# Reading the interface between a minibinder and an acetyltransferase

Our starting design is a helical minibinder of 69 residues. Its third helix lies along the target, its first helix reaches the target's strands, and its loops add contacts on either side. The target is a ribosomal-protein-alanine N-acetyltransferase from the TACK group of archaea, possibly just one domain of it.

Target sequence: MQVAFRRATDRDIEEIARLERSLFGVDAYSRSLLHYLLRNADFFEVAVDEGRGLVVGYIIGEVRGSVGHLISIGVDRRYQRRGIGSGLLGRFIGFLKERGVGKAYLEVSVNNSQAVRFYEKHGFRVLGRVGSYYSDGSDAYVMLLEL

Starting design: MERREEIKELFESFFAYYGFPDREDLDELVDEFYEWVENQPDLQNRPDDFNYRELAQLVYEFLIEEEER

Co-folded model of the target and the binder:
Amino acid sequence: MQVAFRRATDRDIEEIARLERSLFGVDAYSRSLLHYLLRNADFFEVAVDEGRGLVVGYIIGEVRGSVGHLISIGVDRRYQRRGIGSGLLGRFIGFLKERGVGKAYLEVSVNNSQAVRFYEKHGFRVLGRVGSYYSDGSDAYVMLLEL
Amino acid sequence: MERREEIKELFESFFAYYGFPDREDLDELVDEFYEWVENQPDLQNRPDDFNYRELAQLVYEFLIEEEER
């Protein structure tokens, strides 16, 4: 399997939307919001299985002065636990460091213990909670990484 | 009505955790947010049509633009 990372383009939006729906269900970002983010976010990359020509992962992030925000990260369930998520996140963290960013934030479901552990392994820690962030009424953790 | 309260809660959370400058008049800020969303050419929906996770991200984007002005 050959996975390459590259900047997302308009042609990737349908595959990214499909991944968002698979991973987030009714809480998925719409195509409309994904198009907005493609034009406005500072960092938007995809992971591509080059042998199949498939988008298998994506990451969206942005910078506000010296503060970064991880908007979304997703990896196709069939491609998880192969380092793709770490690759995507590592590239975003590198981008933040190159820009002199001092900290980064993200939101993640309190019920998604796998994602929480993934972020903790990368140095994020829980800072607080935003109430009823998801359609099932569950909260999101706000997690912080100091760079 | 409930959407407006959700947006106020998002503003308060973002002020508390993300270092955005506070605003005292949250009703005025919500009105500004609604106008901002309606003026975004890539967004085909109104705030009432977005799921909460989408709404939260749009509030964050709005606050970035407010801070940069």

None of these binders has been made or tested; every structure and binding effect is computed. Each trial alters the working design, the best so far, and is judged against it.

## Trial 1: Phe20Tyr, Asn51Ile, Arg53Ile

We put tyrosine in place of Phe20 and isoleucine in place of both Asn51 and Arg53. On the target, Phe20 touches Arg64, Asn51 hydrogen-bonds to the backbone of Val26 and Ala28, and Arg53 forms a salt bridge with Glu20. Is predicted binding stronger or weaker?

Result: Far weaker, with no reliable pose. Isoleucine cannot supply those polar bonds, though no single substitution can be blamed.

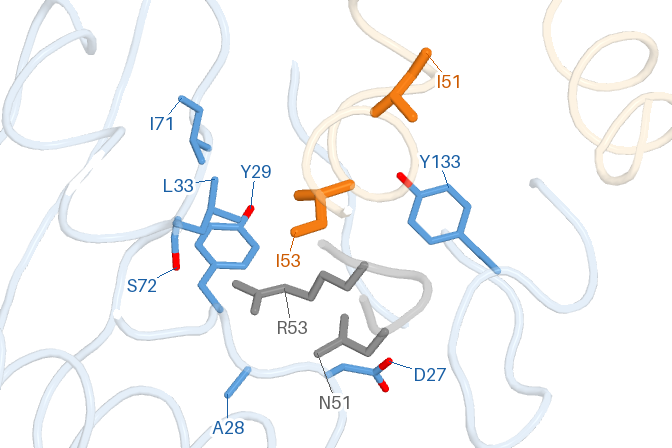
Arg53Ile and Asn51Ile near the target's Asp27, Ala28 and Tyr29, with old side chains gray, new ones orange and target residues blue. Each close-up shows one of several predicted models, with close polar atoms joined by dashes; the text counts only contacts that most of the models share.

## Trial 2: Ala56Ile, Ile64Glu, Glu65Met

Take isoleucine in place of Ala56, glutamate in place of Ile64 and methionine in place of Glu65. The originals meet the target's Tyr133, Arg64 and, faintly, Tyr36, respectively. Would you keep this variant?

Result: Drop it; predicted binding suffers. Ile56 still meets the target's Tyr133, and Met65 finds no lasting partner. Glu64 sits near the target's Asp42 and Glu62, so repulsion may contribute.

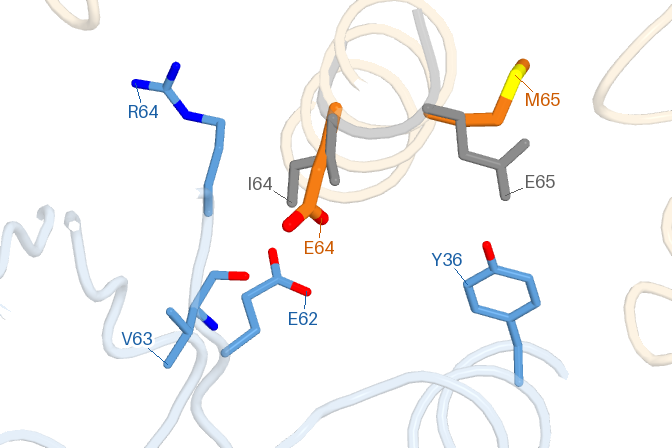
Ile64Glu and Glu65Met with the target's Tyr36, Glu62 and Arg64.

## Trial 3: Gly19Ala

Loop residue Gly19 grazes the target's Arg64. Does alanine in its place make a better binder?

Result: No, the two are predicted to be on par. The added methyl leaves the contact marginal.

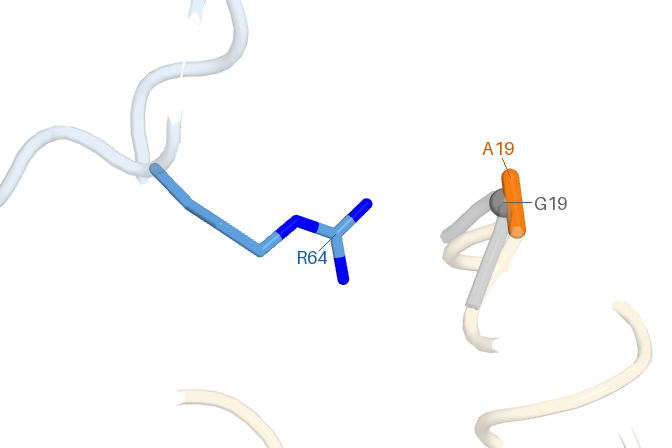
Gly19Ala beside the target's Arg64.

## Trial 4: Phe20Tyr

Phe20 rests against the target's Arg64. Does tyrosine in its place, alone this time, strengthen or weaken binding?

Result: It is predicted to weaken it. Tyr20 holds no lasting contact, and the binder's Tyr17 loses its hydrogen bond to the target's Tyr105. The hydroxyl may disturb how this loop settles.

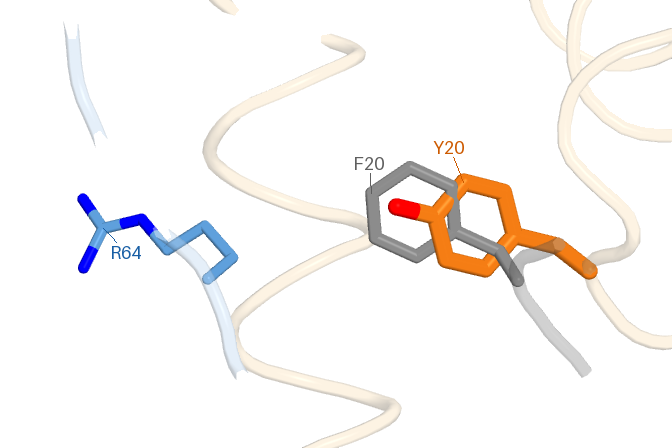
Phe20Tyr beside the target's Arg64.

## Trial 5: Trp36Val, Asn51Leu, Gln57Ile

Consider valine in place of Trp36, leucine in place of Asn51 and isoleucine in place of Gln57. On the target, Trp36 touches Tyr36, Asn51 bonds to loop backbone, and Gln57 hydrogen-bonds to Glu62. Keep or drop?

Result: Drop it; predicted binding falls sharply and no dependable pose emerges. Losing an aromatic ring and two amides together leaves the cause unresolved.

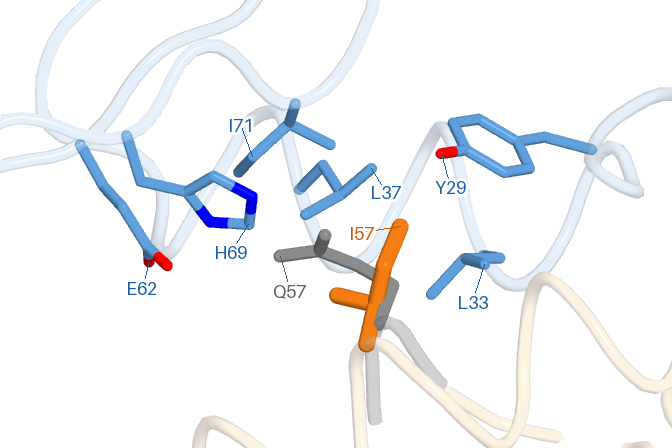
Gln57Ile among the target's Tyr29, Glu62, His69 and Ile71.

## Trial 6: Asp42Asn

Loop residue Asp42 forms a salt bridge with the target's Arg39 and touches its Ser32 and Tyr36. Is asparagine in its place an improvement?

Result: No, predicted binding is comparable. Asn42 retains only the target's Tyr36, suggesting that the salt bridge is dispensable.

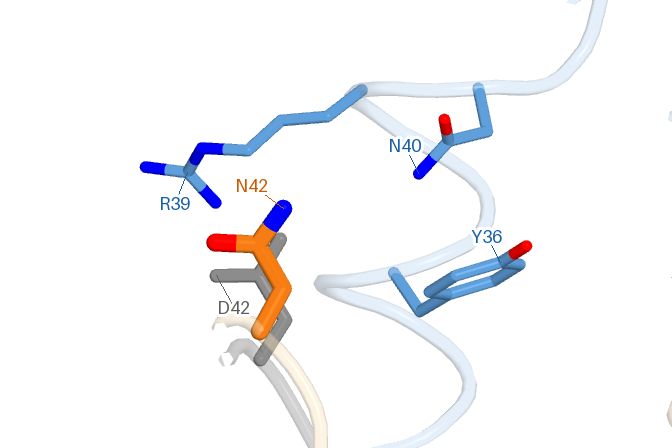
Asp42Asn with the target's Tyr36, Arg39 and Asn40.

## Trial 7: Tyr17Glu

Tyr17, in the first helix, lies against the target's Leu127, Gly128 and Val142, and shares a backbone hydrogen bond with its Tyr105. Does glutamate in its place help or hurt?

Result: It is predicted to hurt greatly, leaving no trustworthy pose. A charged carboxylate is probably a poor cover for this nonpolar patch.

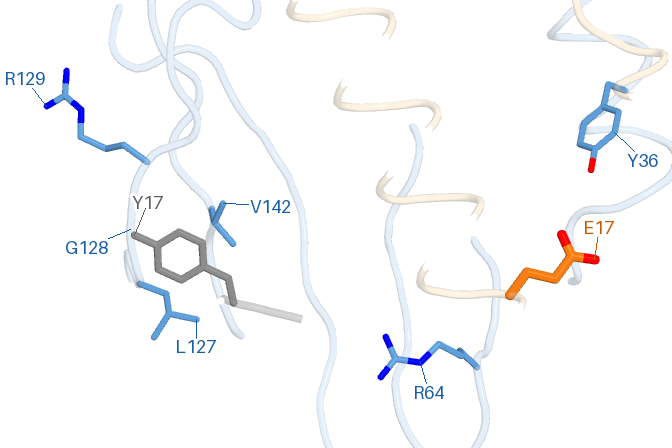
Tyr17Glu, laid onto the working design's pose, near the target's Leu127, Gly128 and Val142.

## Trial 8: Glu6Gln

Glu6, in the first helix, has no lasting target contact. Would you keep glutamine in its place?

Result: Keep it; predicted binding improves, and this becomes the working design. Gln6 only brushes the target's Ser132, while the binder's Tyr17 gains a hydrogen bond to the backbone of the target's Arg129. Removing a charge may help, but the contacts offer no clear explanation.

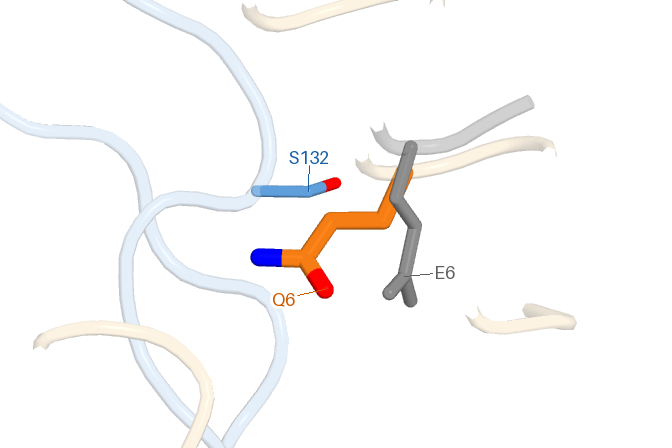
Glu6Gln beside the target's Ser132.

## Trial 9: Ile64Leu

The binder's Ile64 leans on the target's Arg64. Does leucine in its place do better?

Result: No, they are level in the prediction. Leucine, similarly sized and nonpolar, preserves the contact.

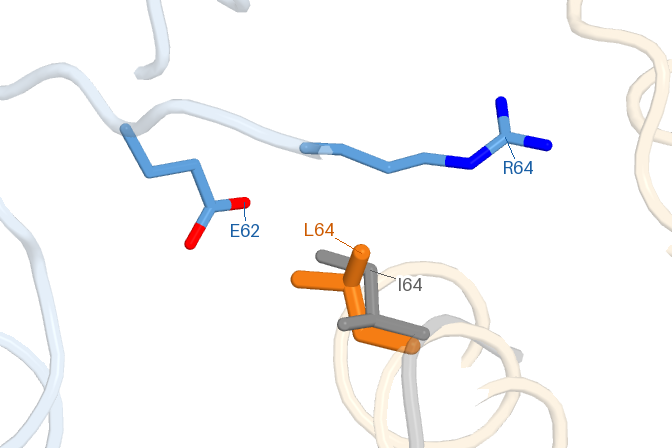
Ile64Leu with the target's Glu62 and Arg64.

## Trial 10: Phe20Ser

Return to Phe20, against the target's Arg64. Does serine in its place strengthen or weaken binding?

Result: It is predicted to weaken it severely, with no reliable pose. Since tyrosine also loses ground, the position seems to prefer a large, wholly nonpolar ring.

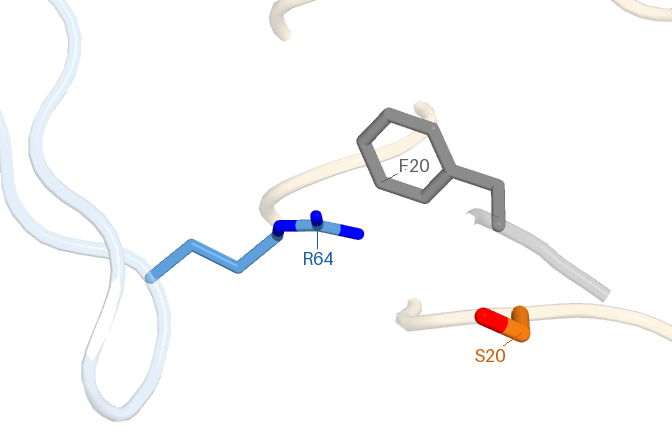
Phe20Ser, laid onto the working design's pose, beside the target's Arg64.

## Trial 11: Asp42Glu

The binder's Asp42 now touches the target's Tyr36 and Arg39 and hydrogen-bonds to its Asn40. Keep or drop glutamate in its place?

Result: Either way; predicted binding holds steady, so Asp42 stays. Glu42 meets the target's His35 and Tyr36, again suggesting that the polar partners here are optional.

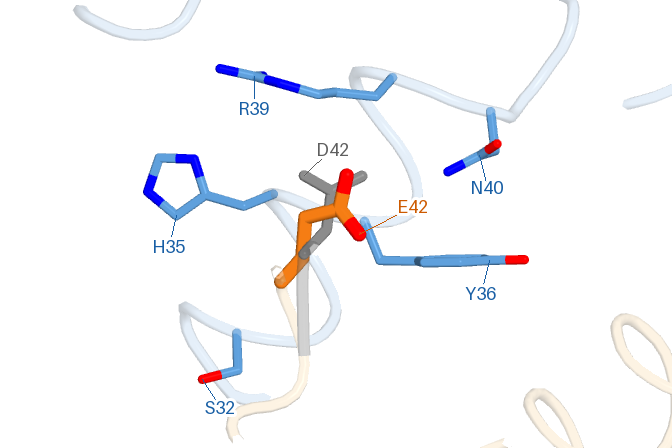
Asp42Glu with the target's His35, Tyr36, Arg39 and Asn40.

## Trial 12: Asn51Arg

Asn51 hydrogen-bonds to the backbone of the target's Val26 and Ala28 and touches its Asp27. Does arginine in its place make a better binder?

Result: No, a far poorer one is predicted, without a dependable pose. Despite the nearby acid, this loop probably needs a short amide to match its backbone. That also fits the losses in variants carrying isoleucine or leucine here.

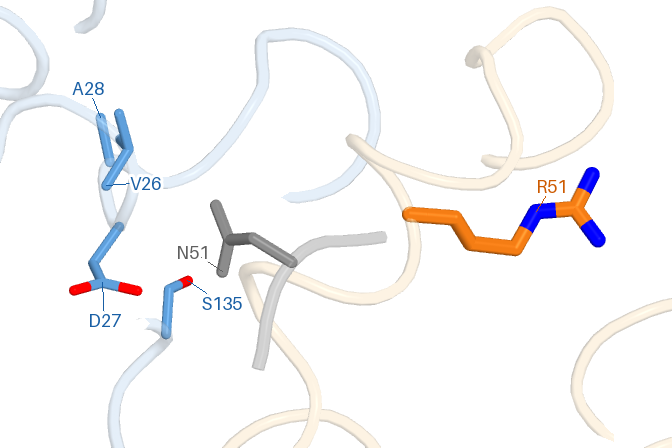
Asn51Arg, laid onto the working design's pose, near the target's Val26, Asp27 and Ala28.

## Trial 13: Ile64Ala

Now put alanine in place of Ile64, which contacts the target's Arg64. Stronger or weaker?

Result: Neither; predicted binding stays about the same. Alanine scarcely reaches the arginine, so this packing apparently contributes little.

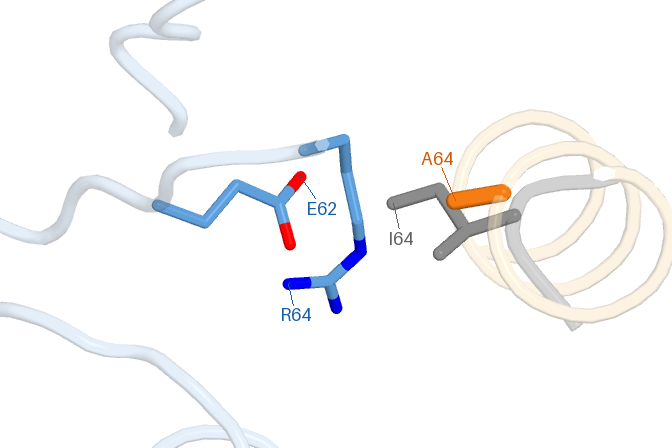
Ile64Ala with the target's Glu62 and Arg64.

## Trial 14: Glu61Leu

Glu61, in the third helix, touches the target's Tyr36 and sits near its like-charged Glu62. Would you keep leucine in its place?

Result: It makes little predicted difference, so Glu61 stays. Leu61 meets both target residues, but the binder's Gln57 and Tyr60 lose their contacts with that glutamate, perhaps offsetting the relief from repulsion.

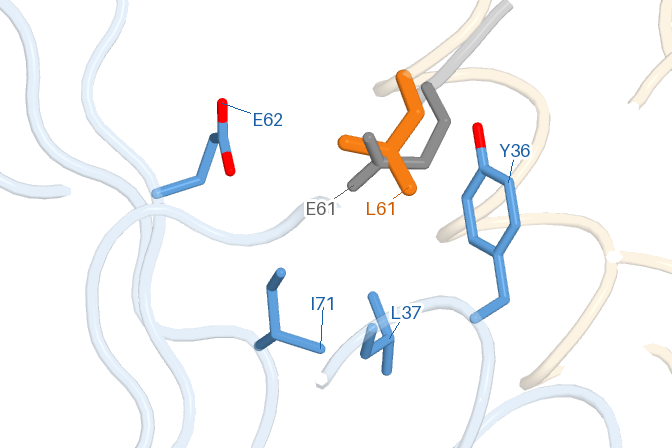
Glu61Leu among the target's Tyr36, Leu37, Glu62 and Ile71.

## Trial 15: Ser13His, Gln57Glu, Glu61Phe

Take histidine in place of Ser13, glutamate in place of Gln57 and phenylalanine in place of Glu61. On the target, Ser13 touches Val130, Gln57 meets Tyr29, Ile71 and Glu62, and Glu61 rests on Tyr36. Is this a better binder?

Result: Yes, it is predicted to be better and becomes the working design. His13 hydrogen-bonds to the target's Glu107 and touches its Val130 and Val142. Glu57 hydrogen-bonds to the target's His69, although it also approaches the like-charged Glu107. Phe61 nestles among the target's Tyr36, Leu37, Asn40, Ala41, Glu62 and Ile71. Fuller packing and new hydrogen bonds plausibly explain the gain, but the credit belongs to the set.

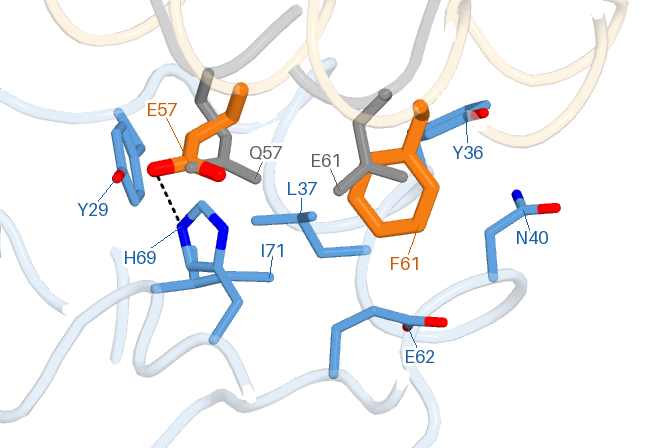
Glu61Phe and Gln57Glu among the target's Tyr36, Leu37, His69 and Ile71.

## Trial 16: Arg46His

Loop residue Arg46 has no persistent target contact. Does histidine in its place strengthen or weaken binding?

Result: Neither, in the prediction. His46 likewise stays clear of the target.

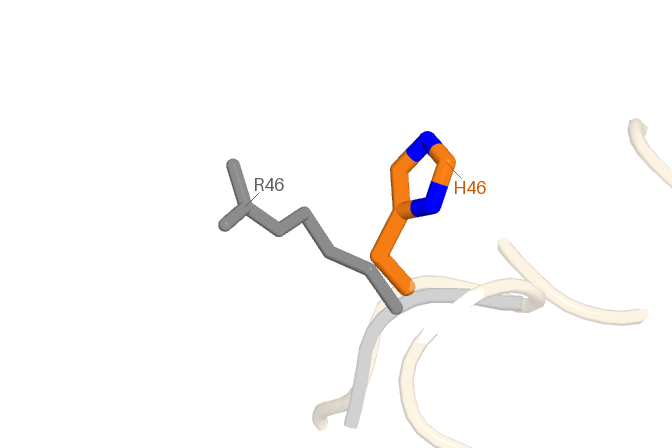
Arg46His, with no target residue close enough to draw.

## Trial 17: Arg53Gly

Arg53, in the third helix, pairs with the target's Glu20, hydrogen-bonds to its Ser72 and Asp27 backbone, and lies against its Phe24, Tyr29 and Tyr134. Keep or drop glycine in its place?

Result: Drop it; predicted binding suffers. Gly53 merely grazes the target's Tyr29. The loss likely reflects both arginine's charged tip and the packing of its long chain.

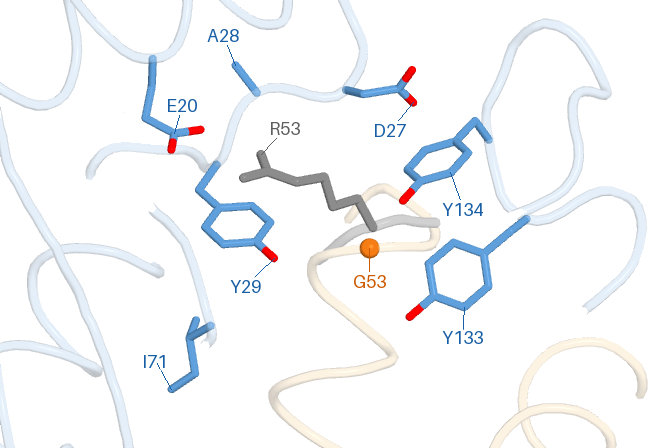
Arg53Gly among the target's Glu20, Asp27, Tyr29 and Tyr134.

## Trial 18: Tyr52Asn

Tyr52 now only skims the target's Ser132, Tyr133 and Tyr134. Does asparagine in its place improve the binder?

Result: No, they are predicted to be on par, and Tyr52 stays. Asn52 gains hydrogen bonds with the target's Tyr134 and Ser135, but the binder's Asn51 loses one to the target's Asp27, possibly cancelling the benefit.

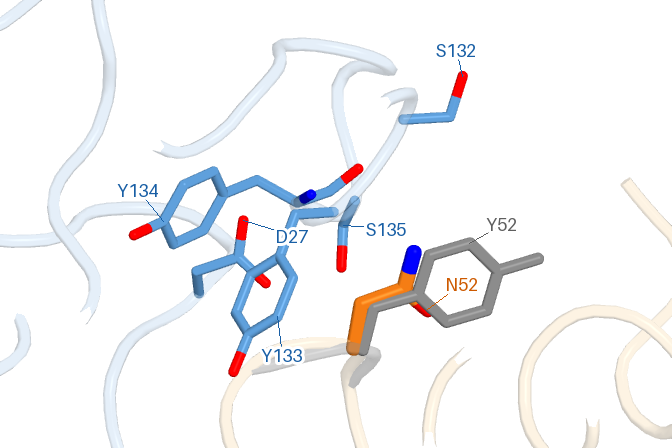
Tyr52Asn with the target's Tyr133, Tyr134 and Ser135.

## What this target wants

The best design comes from trial 15 and carries Gln6, His13, Glu57 and Phe61. It is predicted to bind far better than the start, with a confidently modelled interface.

Final design: MERREQIKELFEHFFAYYGFPDREDLDELVDEFYEWVENQPDLQNRPDDFNYRELAELVYFFLIEEEER

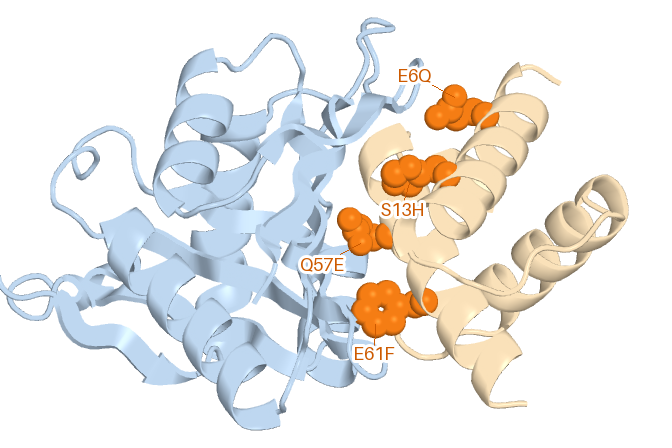
The whole final complex, with the target pale blue, the binder pale orange and side chains that differ from the start as orange spheres.

The predictions favor four binder anchors: aromatic Tyr17 on the target's Leu127 and Val142, Phe20 against its Arg64, the short amide of Asn51 on its loop backbone, and long, positive Arg53 reaching its Glu20. They also favor neutral glutamine at binder position 6 and, as a set, hydrogen-bonding His13 and Glu57 with bulky Phe61.

Binder positions 19, 42, 46 and 52 tolerate the substitutions tried, and 64 accepts nonpolar side chains of different sizes. The predictions argue against an acid at 17, hydroxyl-bearing side chains at 20, arginine at 51 and glycine at 53. Less certainly, since the evidence comes from combined substitutions, they discourage nonpolar residues at 51 and an acid at 64.